The target is a bacterial RelE/ParE family toxin from a type II toxin-antitoxin system.

Target sequence: MYQVNFTSNAESDLSRLDPPVAQQVLRKLKWLAENIDAIKPEPLTGQWQGVFKLRVGDYRVLYTYDRTQNKIVVHFVRHRREVYKSK

Starting nanobody, numbered sequentially along its chain: EVQLVESGGRLVRTGGSLRLSCAASGDTFNIVAMGWFRQAPGKEREVVAEILNIEDRTWHADFVKGRFTISRDNAKNTVYLQMNSLKPEDTAVYYCAAMDFTDDDDEYNHWGQGTQVTVSS

Folding the sequences together gives this model.
Amino acid sequence: MYQVNFTSNAESDLSRLDPPVAQQVLRKLKWLAENIDAIKPEPLTGQWQGVFKLRVGDYRVLYTYDRTQNKIVVHFVRHRREVYKSK
Amino acid sequence: EVQLVESGGRLVRTGGSLRLSCAASGDTFNIVAMGWFRQAPGKEREVVAEILNIEDRTWHADFVKGRFTISRDNAKNTVYLQMNSLKPEDTAVYYCAAMDFTDDDDEYNHWGQGTQVTVSS
Repeated sequence: MYQVNFTSNAESDLSRLDPPVAQQVLRKLKWLAENIDAIKPEPLTGQWQGVFKLRVGDYRVLYTYDRTQNKIVVHFVRHRREVYKSK
Repeated sequence: EVQLVESGGRLVRTGGSLRLSCAASGDTFNIVAMGWFRQAPGKEREVVAEILNIEDRTWHADFVKGRFTISRDNAKNTVYLQMNSLKPEDTAVYYCAAMDFTDDDDEYNHWGQGTQVTVSS
């Protein structure tokens, strides 16, 4: 089971969420810590080993993890971006 | 809205050096990665180098490894591409691009207008 750490940016992001949303994110992160070795985490697009996205409702969590330290580090928690059409 | 402005492209001789700059402005809050791409006449656009906003990680394509270096100045919100040992095949329009990690398309979704680099024999 992995330990979940938060960067200062992630703590700030969580503090801006409505409490029910923050709890939803924290529950999903607990699930991730319990299951990450059994799933294929969704990688960030591009050339970025060890950098992943977690979907929580309309929010996205950017995280890294290291099997050798059994740690997940959460970097950002942000609302998903909607695609805007020009006219 | 994110705006990316490239600068620094010009004509240089084979073996020369050049530094490109990309200044980012606007709603950069969710930008987690930036990259340099290039497109030569008659070719598809290709990734040259990328830089991650976290953990100061970089990546370079094999065809530029050892010659080009991507870097970032967070205080100026600017990404650079140092290009050394330039060859004629490096001639292309170079584009800066940015990735919003919250976009469901998993793609670079913000692009500059490009800056021309021409390497003469």

All structures and binding effects described here were predicted by computer, not measured in a lab.

## Mutant 1: R57H

Binder R57, in CDR2, lay against target W48 and hydrogen-bonded to the backbone of target Q49. The predicted verdict on R57H was reduced binding. Histidine only grazed target W48 and V51, and was probably too short to keep the backbone bond. The starting design remained the reference, the best design so far and the base for the next mutant.

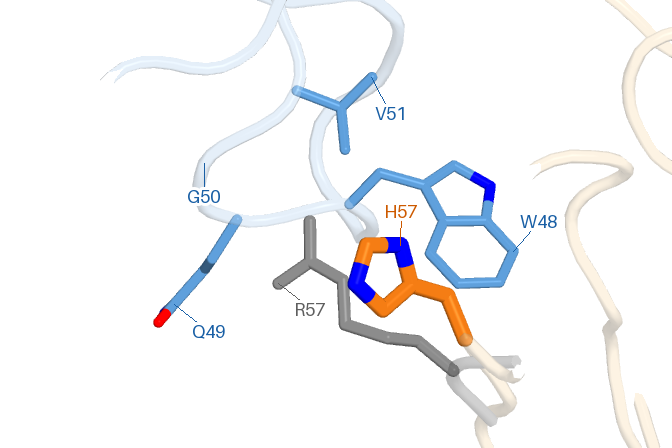
R57H, with the old side chain in gray, the new one in orange, and target W48, Q49 and V51 in blue. Here and below, any dashes link polar atoms that lie close in one sampled model; some don't hold up in repeat predictions, and the text doesn't count them.

## Mutant 2: F29S, N53G and D106Q

Binder F29 rested on target R78, while N53 had no lasting contact. Binder D106 formed a salt bridge with target K53 but sat near the like-charged E42. With these edits, predicted binding went up, and the mutant became the reference.

S29 kept a backbone hydrogen bond to target R78, and Q106 hydrogen-bonded to target E42 and T45. Relief of charge repulsion may have helped, though no edit was tested alone.

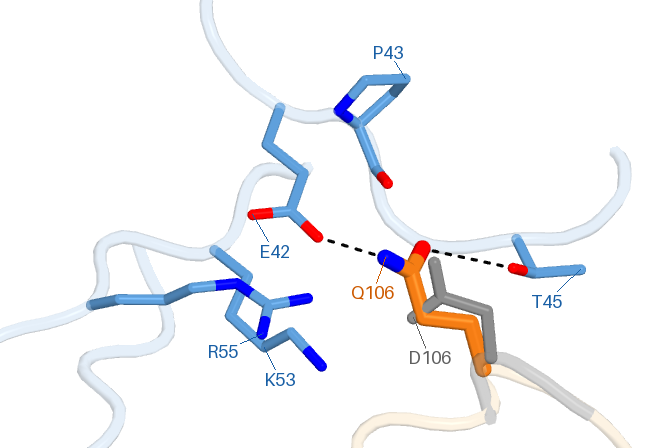
D106Q beside target E42, T45 and K53.

## Mutant 3: L52F, F101I and D103Q

Binder L52 touched target W48, F101 nestled among target R60, L62, F76 and R78, and the D103 backbone bonded to target K53. Put simply, the edits made the modelled binder stick far less tightly. No reliable complex emerged. Losing the well-surrounded aromatic ring is a plausible cause, but the other edits could share the blame.

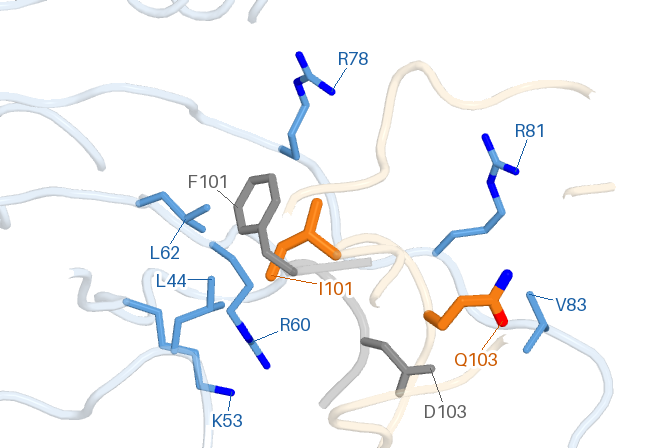
F101I and D103Q near target K53, R60, L62, R78 and R81.

## Mutant 4: E55L and M99T

Binder E55 brushed target T64 and H75, while M99 leaned on target L44 and T45. The computed verdict on the pair was greatly reduced binding. The binder could not be placed with confidence, so its contacts offered no explanation.

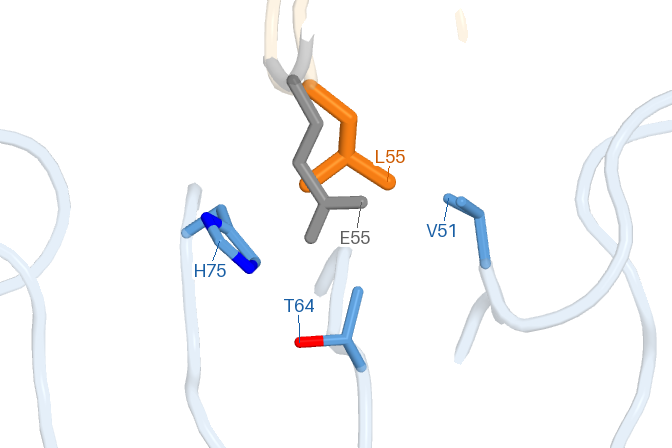
E55L near target V51, T64 and H75.

## Mutant 5: T102D

Binder T102 ran along target R78, H79 and R80 and hydrogen-bonded to the R81 backbone. With aspartate there, predicted binding fell sharply, leaving no dependable pose. An acid might seem suited to so many arginines, but this spot probably depends on threonine's shape and close fit against the target backbone.

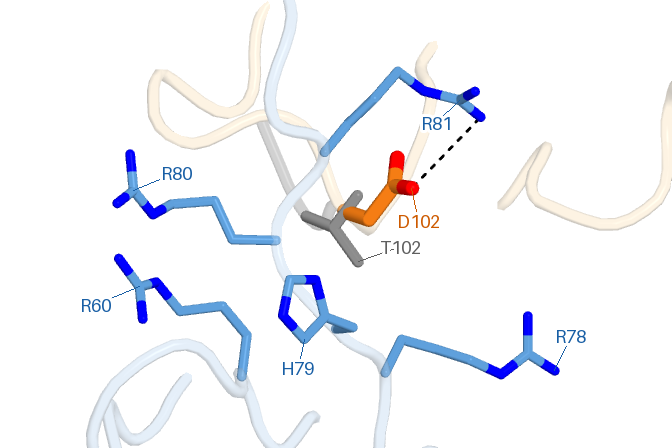
T102D alongside target R78, H79, R80 and R81.

## Mutant 6: M99I and Q106D

Binder M99 contacted target L44 and T45, and Q106 hydrogen-bonded to target E42 and T45. Together, the edits were predicted to make the binder stick more tightly, and both entered the reference.

I99 sat against target T45, while D106 regained both the salt bridge to target K53 and its uneasy proximity to E42. The stiffer, branched isoleucine may have helped, but its effect was not isolated. The result also cautions against crediting glutamine for the earlier gain.

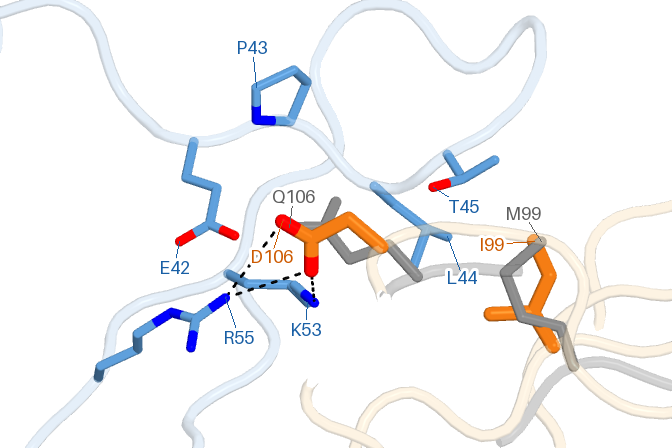
M99I and Q106D near target E42, L44, T45 and K53.

## Mutant 7: D106N

Binder D106 again faced attraction from target K53 and repulsion from E42. The predicted verdict on D106N was improved binding, making this the new reference.

N106 hydrogen-bonded to both of those residues and to the backbones of target P43 and T45, and it settled against L44. A neutral amide of aspartate's size probably suits this site because it can donate a hydrogen bond to the acid while accepting one from the lysine.

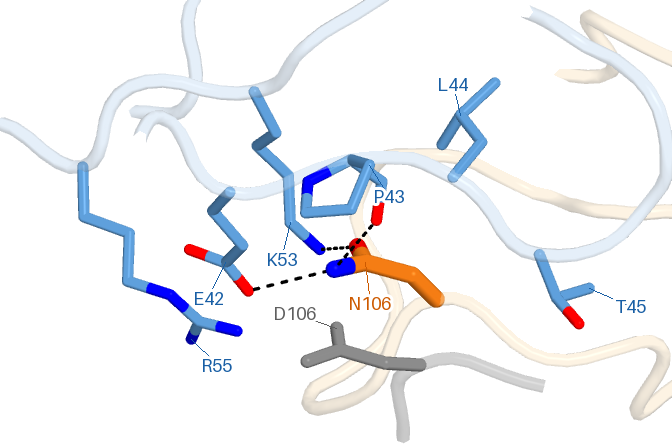
D106N among target E42, P43, L44, T45 and K53.

## Mutant 8: H110L

Binder H110, at the end of CDR3, made only glancing contact with target R81. With leucine in its place, computed binding went down. L110 skimmed the same arginine, but binder E107 and Y108 lost their packing against target T45, suggesting that histidine helps hold the loop in shape.

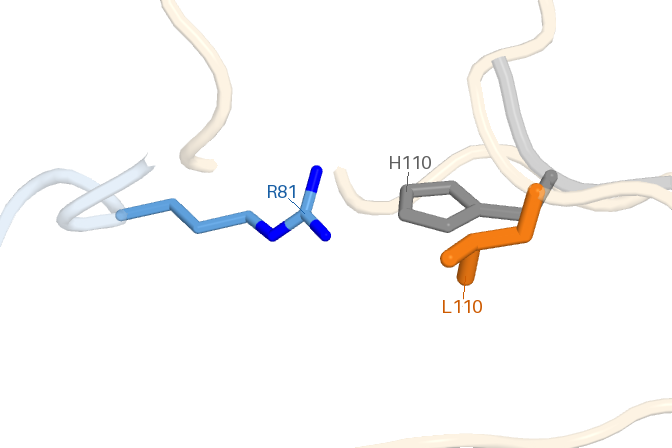
H110L next to target R81.

## Mutant 9: E55Q and R57N

Binder E55 lightly touched target T64 and H75, and R57 bonded to the backbone of target Q49. In short, the pair made the modelled binder stick less tightly. Q55 grazed target V51 and T64, while N57 rested on target W48 without the Q49 bond. As with R57H, arginine's reach may have been missed, although E55Q could also have contributed.

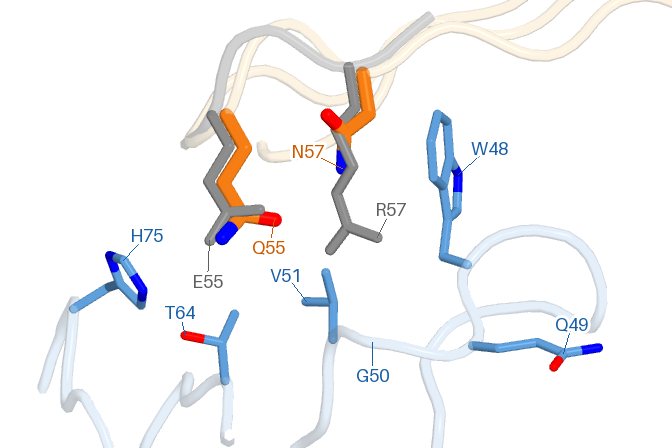
E55Q and R57N near target W48, Q49, V51, T64 and H75.

## Mutant 10: I54N

Binder I54 sat on a patch formed by target L62, H75 and F76. The verdict on I54N was a large drop in predicted binding. Asparagine contacted target N9 instead, and binder F101 lost its hold on target F76. A polar amide is probably a poor match for this largely hydrophobic surface.

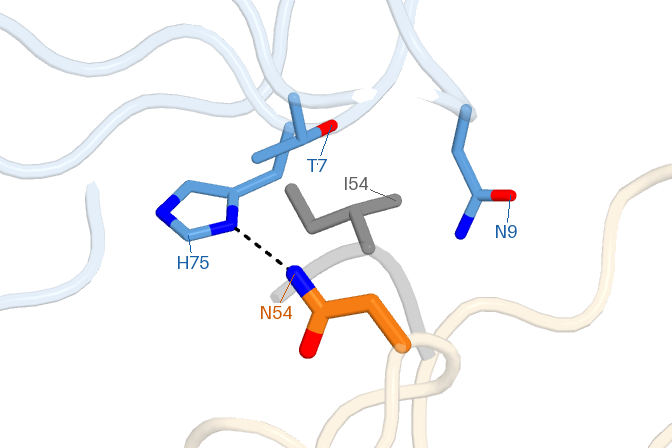
I54N near target T7, N9 and H75, with the old binder laid onto the new pose.

## Mutant 11: L52A

Binder L52 pressed against the ring of target W48. When it was trimmed to alanine, predicted binding went down steeply. A52 scarcely reached target V51, and binder I54 came away from target L62. Leucine's bulk seems both to cover the tryptophan and to support the packing next door.

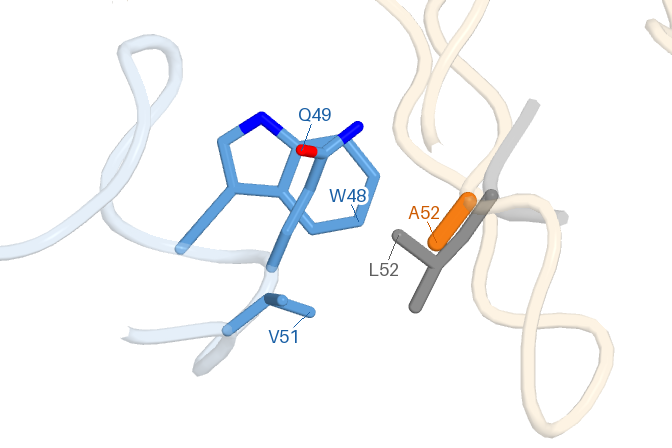
L52A beside target W48, Q49 and V51.

## Mutant 12: E50Y

Binder E50 also lay against target W48. Put simply, E50Y was predicted to make the binder stick much less tightly.

Tyrosine touched target W48 and V51 and bonded to the Q49 backbone, but the whole binder shifted. Binder S29 and N30 lost their hydrogen bonds to target R78, and binder L52 left the tryptophan. The larger ring apparently won local contacts at the expense of the wider fit.

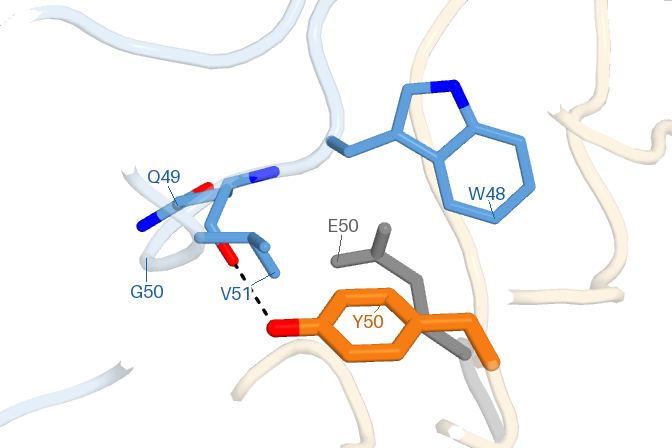
E50Y near target W48, Q49 and V51, with the old binder laid onto the new pose.

## Mutant 13: E50N and I54H

In the reference, binder E50 met target W48, and I54 covered target L62, H75 and F76. The computed verdict on these edits was severely reduced binding, with no trustworthy pose. That fits the idea that position 54 needs a nonpolar side chain, though the two effects could not be separated.

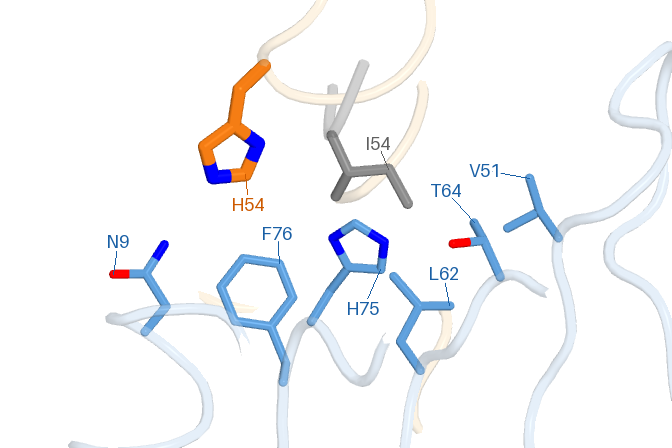
I54H near target L62, H75 and F76, with the mutant laid onto the earlier design's pose.

## Mutant 14: T58V and D103S

Binder T58 skimmed target W48, while D103 formed a salt bridge with target R81 and a backbone bond to K53. With both edits made, expected binding went down. V58 still skimmed the tryptophan and S103 kept the backbone bond, but the salt bridge was gone. Losing the charge is a reasonable, unproven explanation.

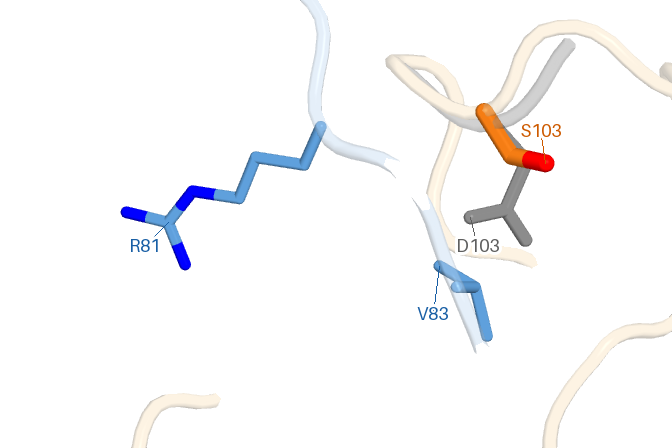
D103S near target R81 and V83.

## Mutant 15: N30R and T58L

Binder N30 lay against target R78 and hydrogen-bonded to it, while T58 sat at the fringe of target W48. These edits made the modelled binder hold on far less tightly.

L58 stayed peripheral. R30 touched target R78 without the hydrogen bond, and binder T102 lost its backbone pairing with target R81. Bringing positive charges together may have unsettled this region, though N30R was not tested alone.

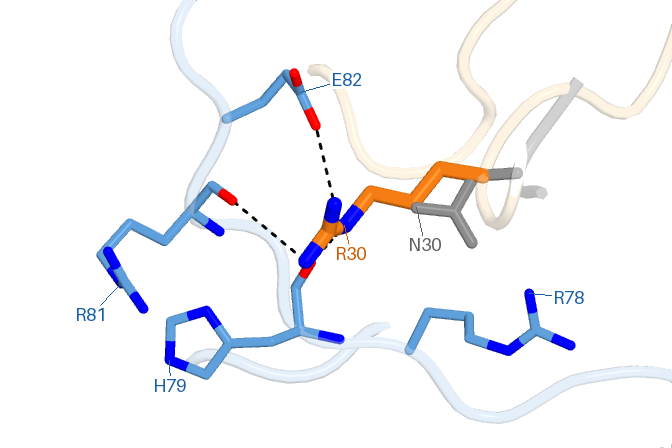
N30R beside target R78, H79 and R81.

## Mutant 16: E50D

This edit shortened binder E50, a neighbor of target W48, while keeping its charge. The predicted verdict was reduced binding. D50 still rested on the tryptophan and no contact was lost elsewhere, so the contacts do not explain the decline.

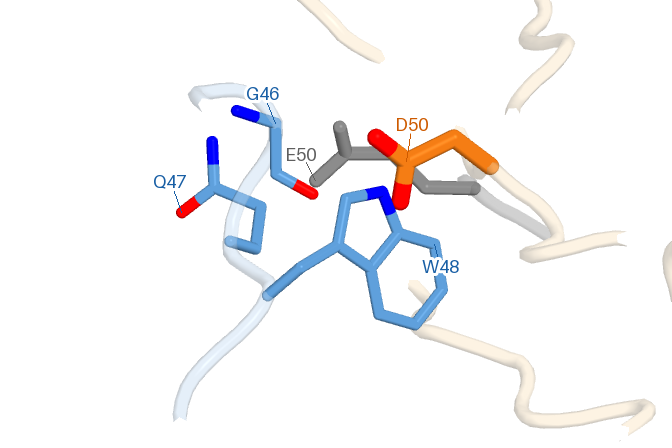
E50D near target G46, Q47 and W48.

## Mutant 17: N30Q, E107Q and H110L

Binder N30 hydrogen-bonded to target R78 and E107 to target T45, while H110 brushed target R81. With all three changed, computed binding dropped a long way.

Both hydrogen bonds vanished, leaving Q30, Q107 and L110 in faint contact with target R78, L44 and R81, respectively. H110L alone had cost less, so one or both glutamines probably added to the damage.

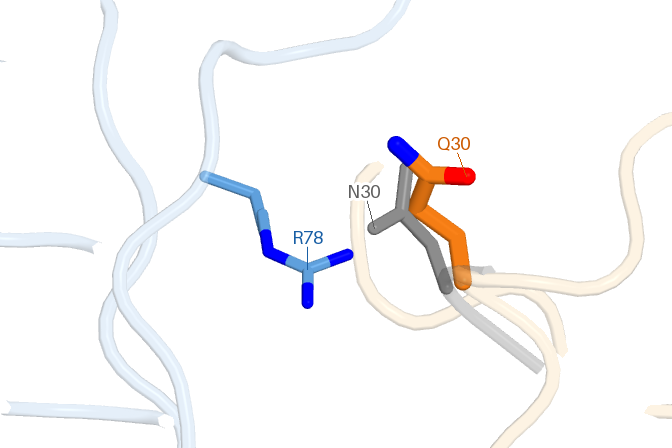
N30Q next to target R78.

## Mutant 18: E55G

Binder E55 only just reached target T64 and H75. Put simply, E55G was predicted to make the binder stick less tightly. Glycine made no lasting contact, and binder E107 no longer leaned on target T45. Such small contact changes explain little, though glycine may have loosened CDR2.

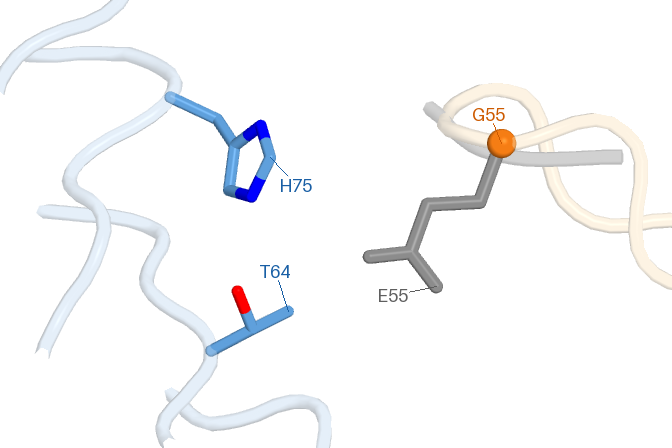
E55G near target T64 and H75.

## Mutant 19: D100W

Binder D100 made marginal contact with target R81. The verdict on D100W was much weaker predicted binding. Tryptophan lay against that arginine, but binder D105 lost its backbone bond to target K53, and E107 and Y108 lost their packing on target T45. Making room for the ring probably distorted CDR3.

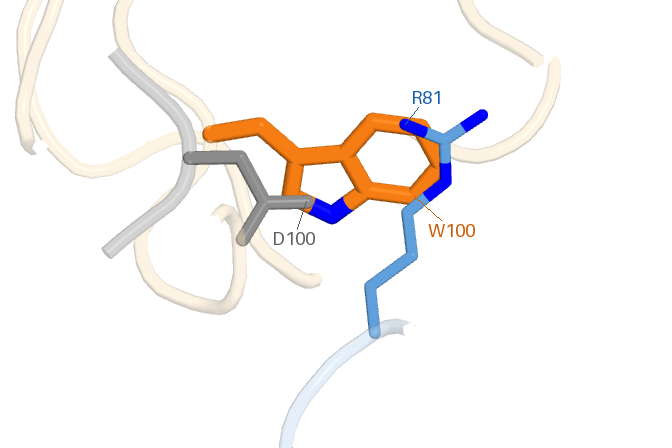
D100W beside target R81.

## What this target wants

The best design was mutant 7, which carried F29S, N53G, M99I and D106N and was predicted to bind far better than the start, in a confidently modelled complex.

Final sequence: EVQLVESGGRLVRTGGSLRLSCAASGDTSNIVAMGWFRQAPGKEREVVAEILGIEDRTWHADFVKGRFTISRDNAKNTVYLQMNSLKPEDTAVYYCAAIDFTDDDNEYNHWGQGTQVTVSS

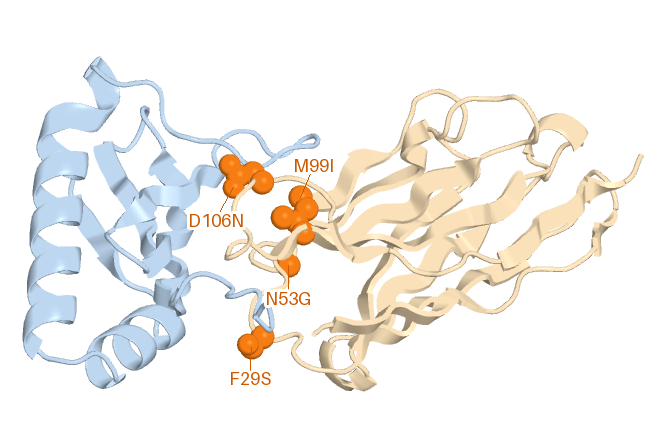
The final complex, with the target in pale blue, the binder in pale orange and the side chains that differ from the start as orange spheres.

The predictions favor a hydrophobic center, with binder L52 on target W48, and binder I54 and F101 on the patch around target L62 and F76. Single edits support the need for leucine's bulk and isoleucine's nonpolar character, while the case for F101 rests on its contacts and a combined mutant.

Around that center, they favor closely fitted polar groups. The clearest is a small neutral amide at binder position 106, between target E42 and K53. Binder T102 follows the backbone at target R81, and binder R57 reaches the backbone of target Q49. Less directly, the results support an asparagine at binder 30 for target R78, an acid at 103 for target R81, and keeping I99, E107 and Y108 against target T45.

In the binder, the predictions argue against shrinking L52, making I54 polar, putting an acid at 102, or forcing large aromatic rings into positions 50 and 100. They also favor keeping E50, E55 and H110, since even a conservative swap or an edit at the edge of the interface lowered predicted binding.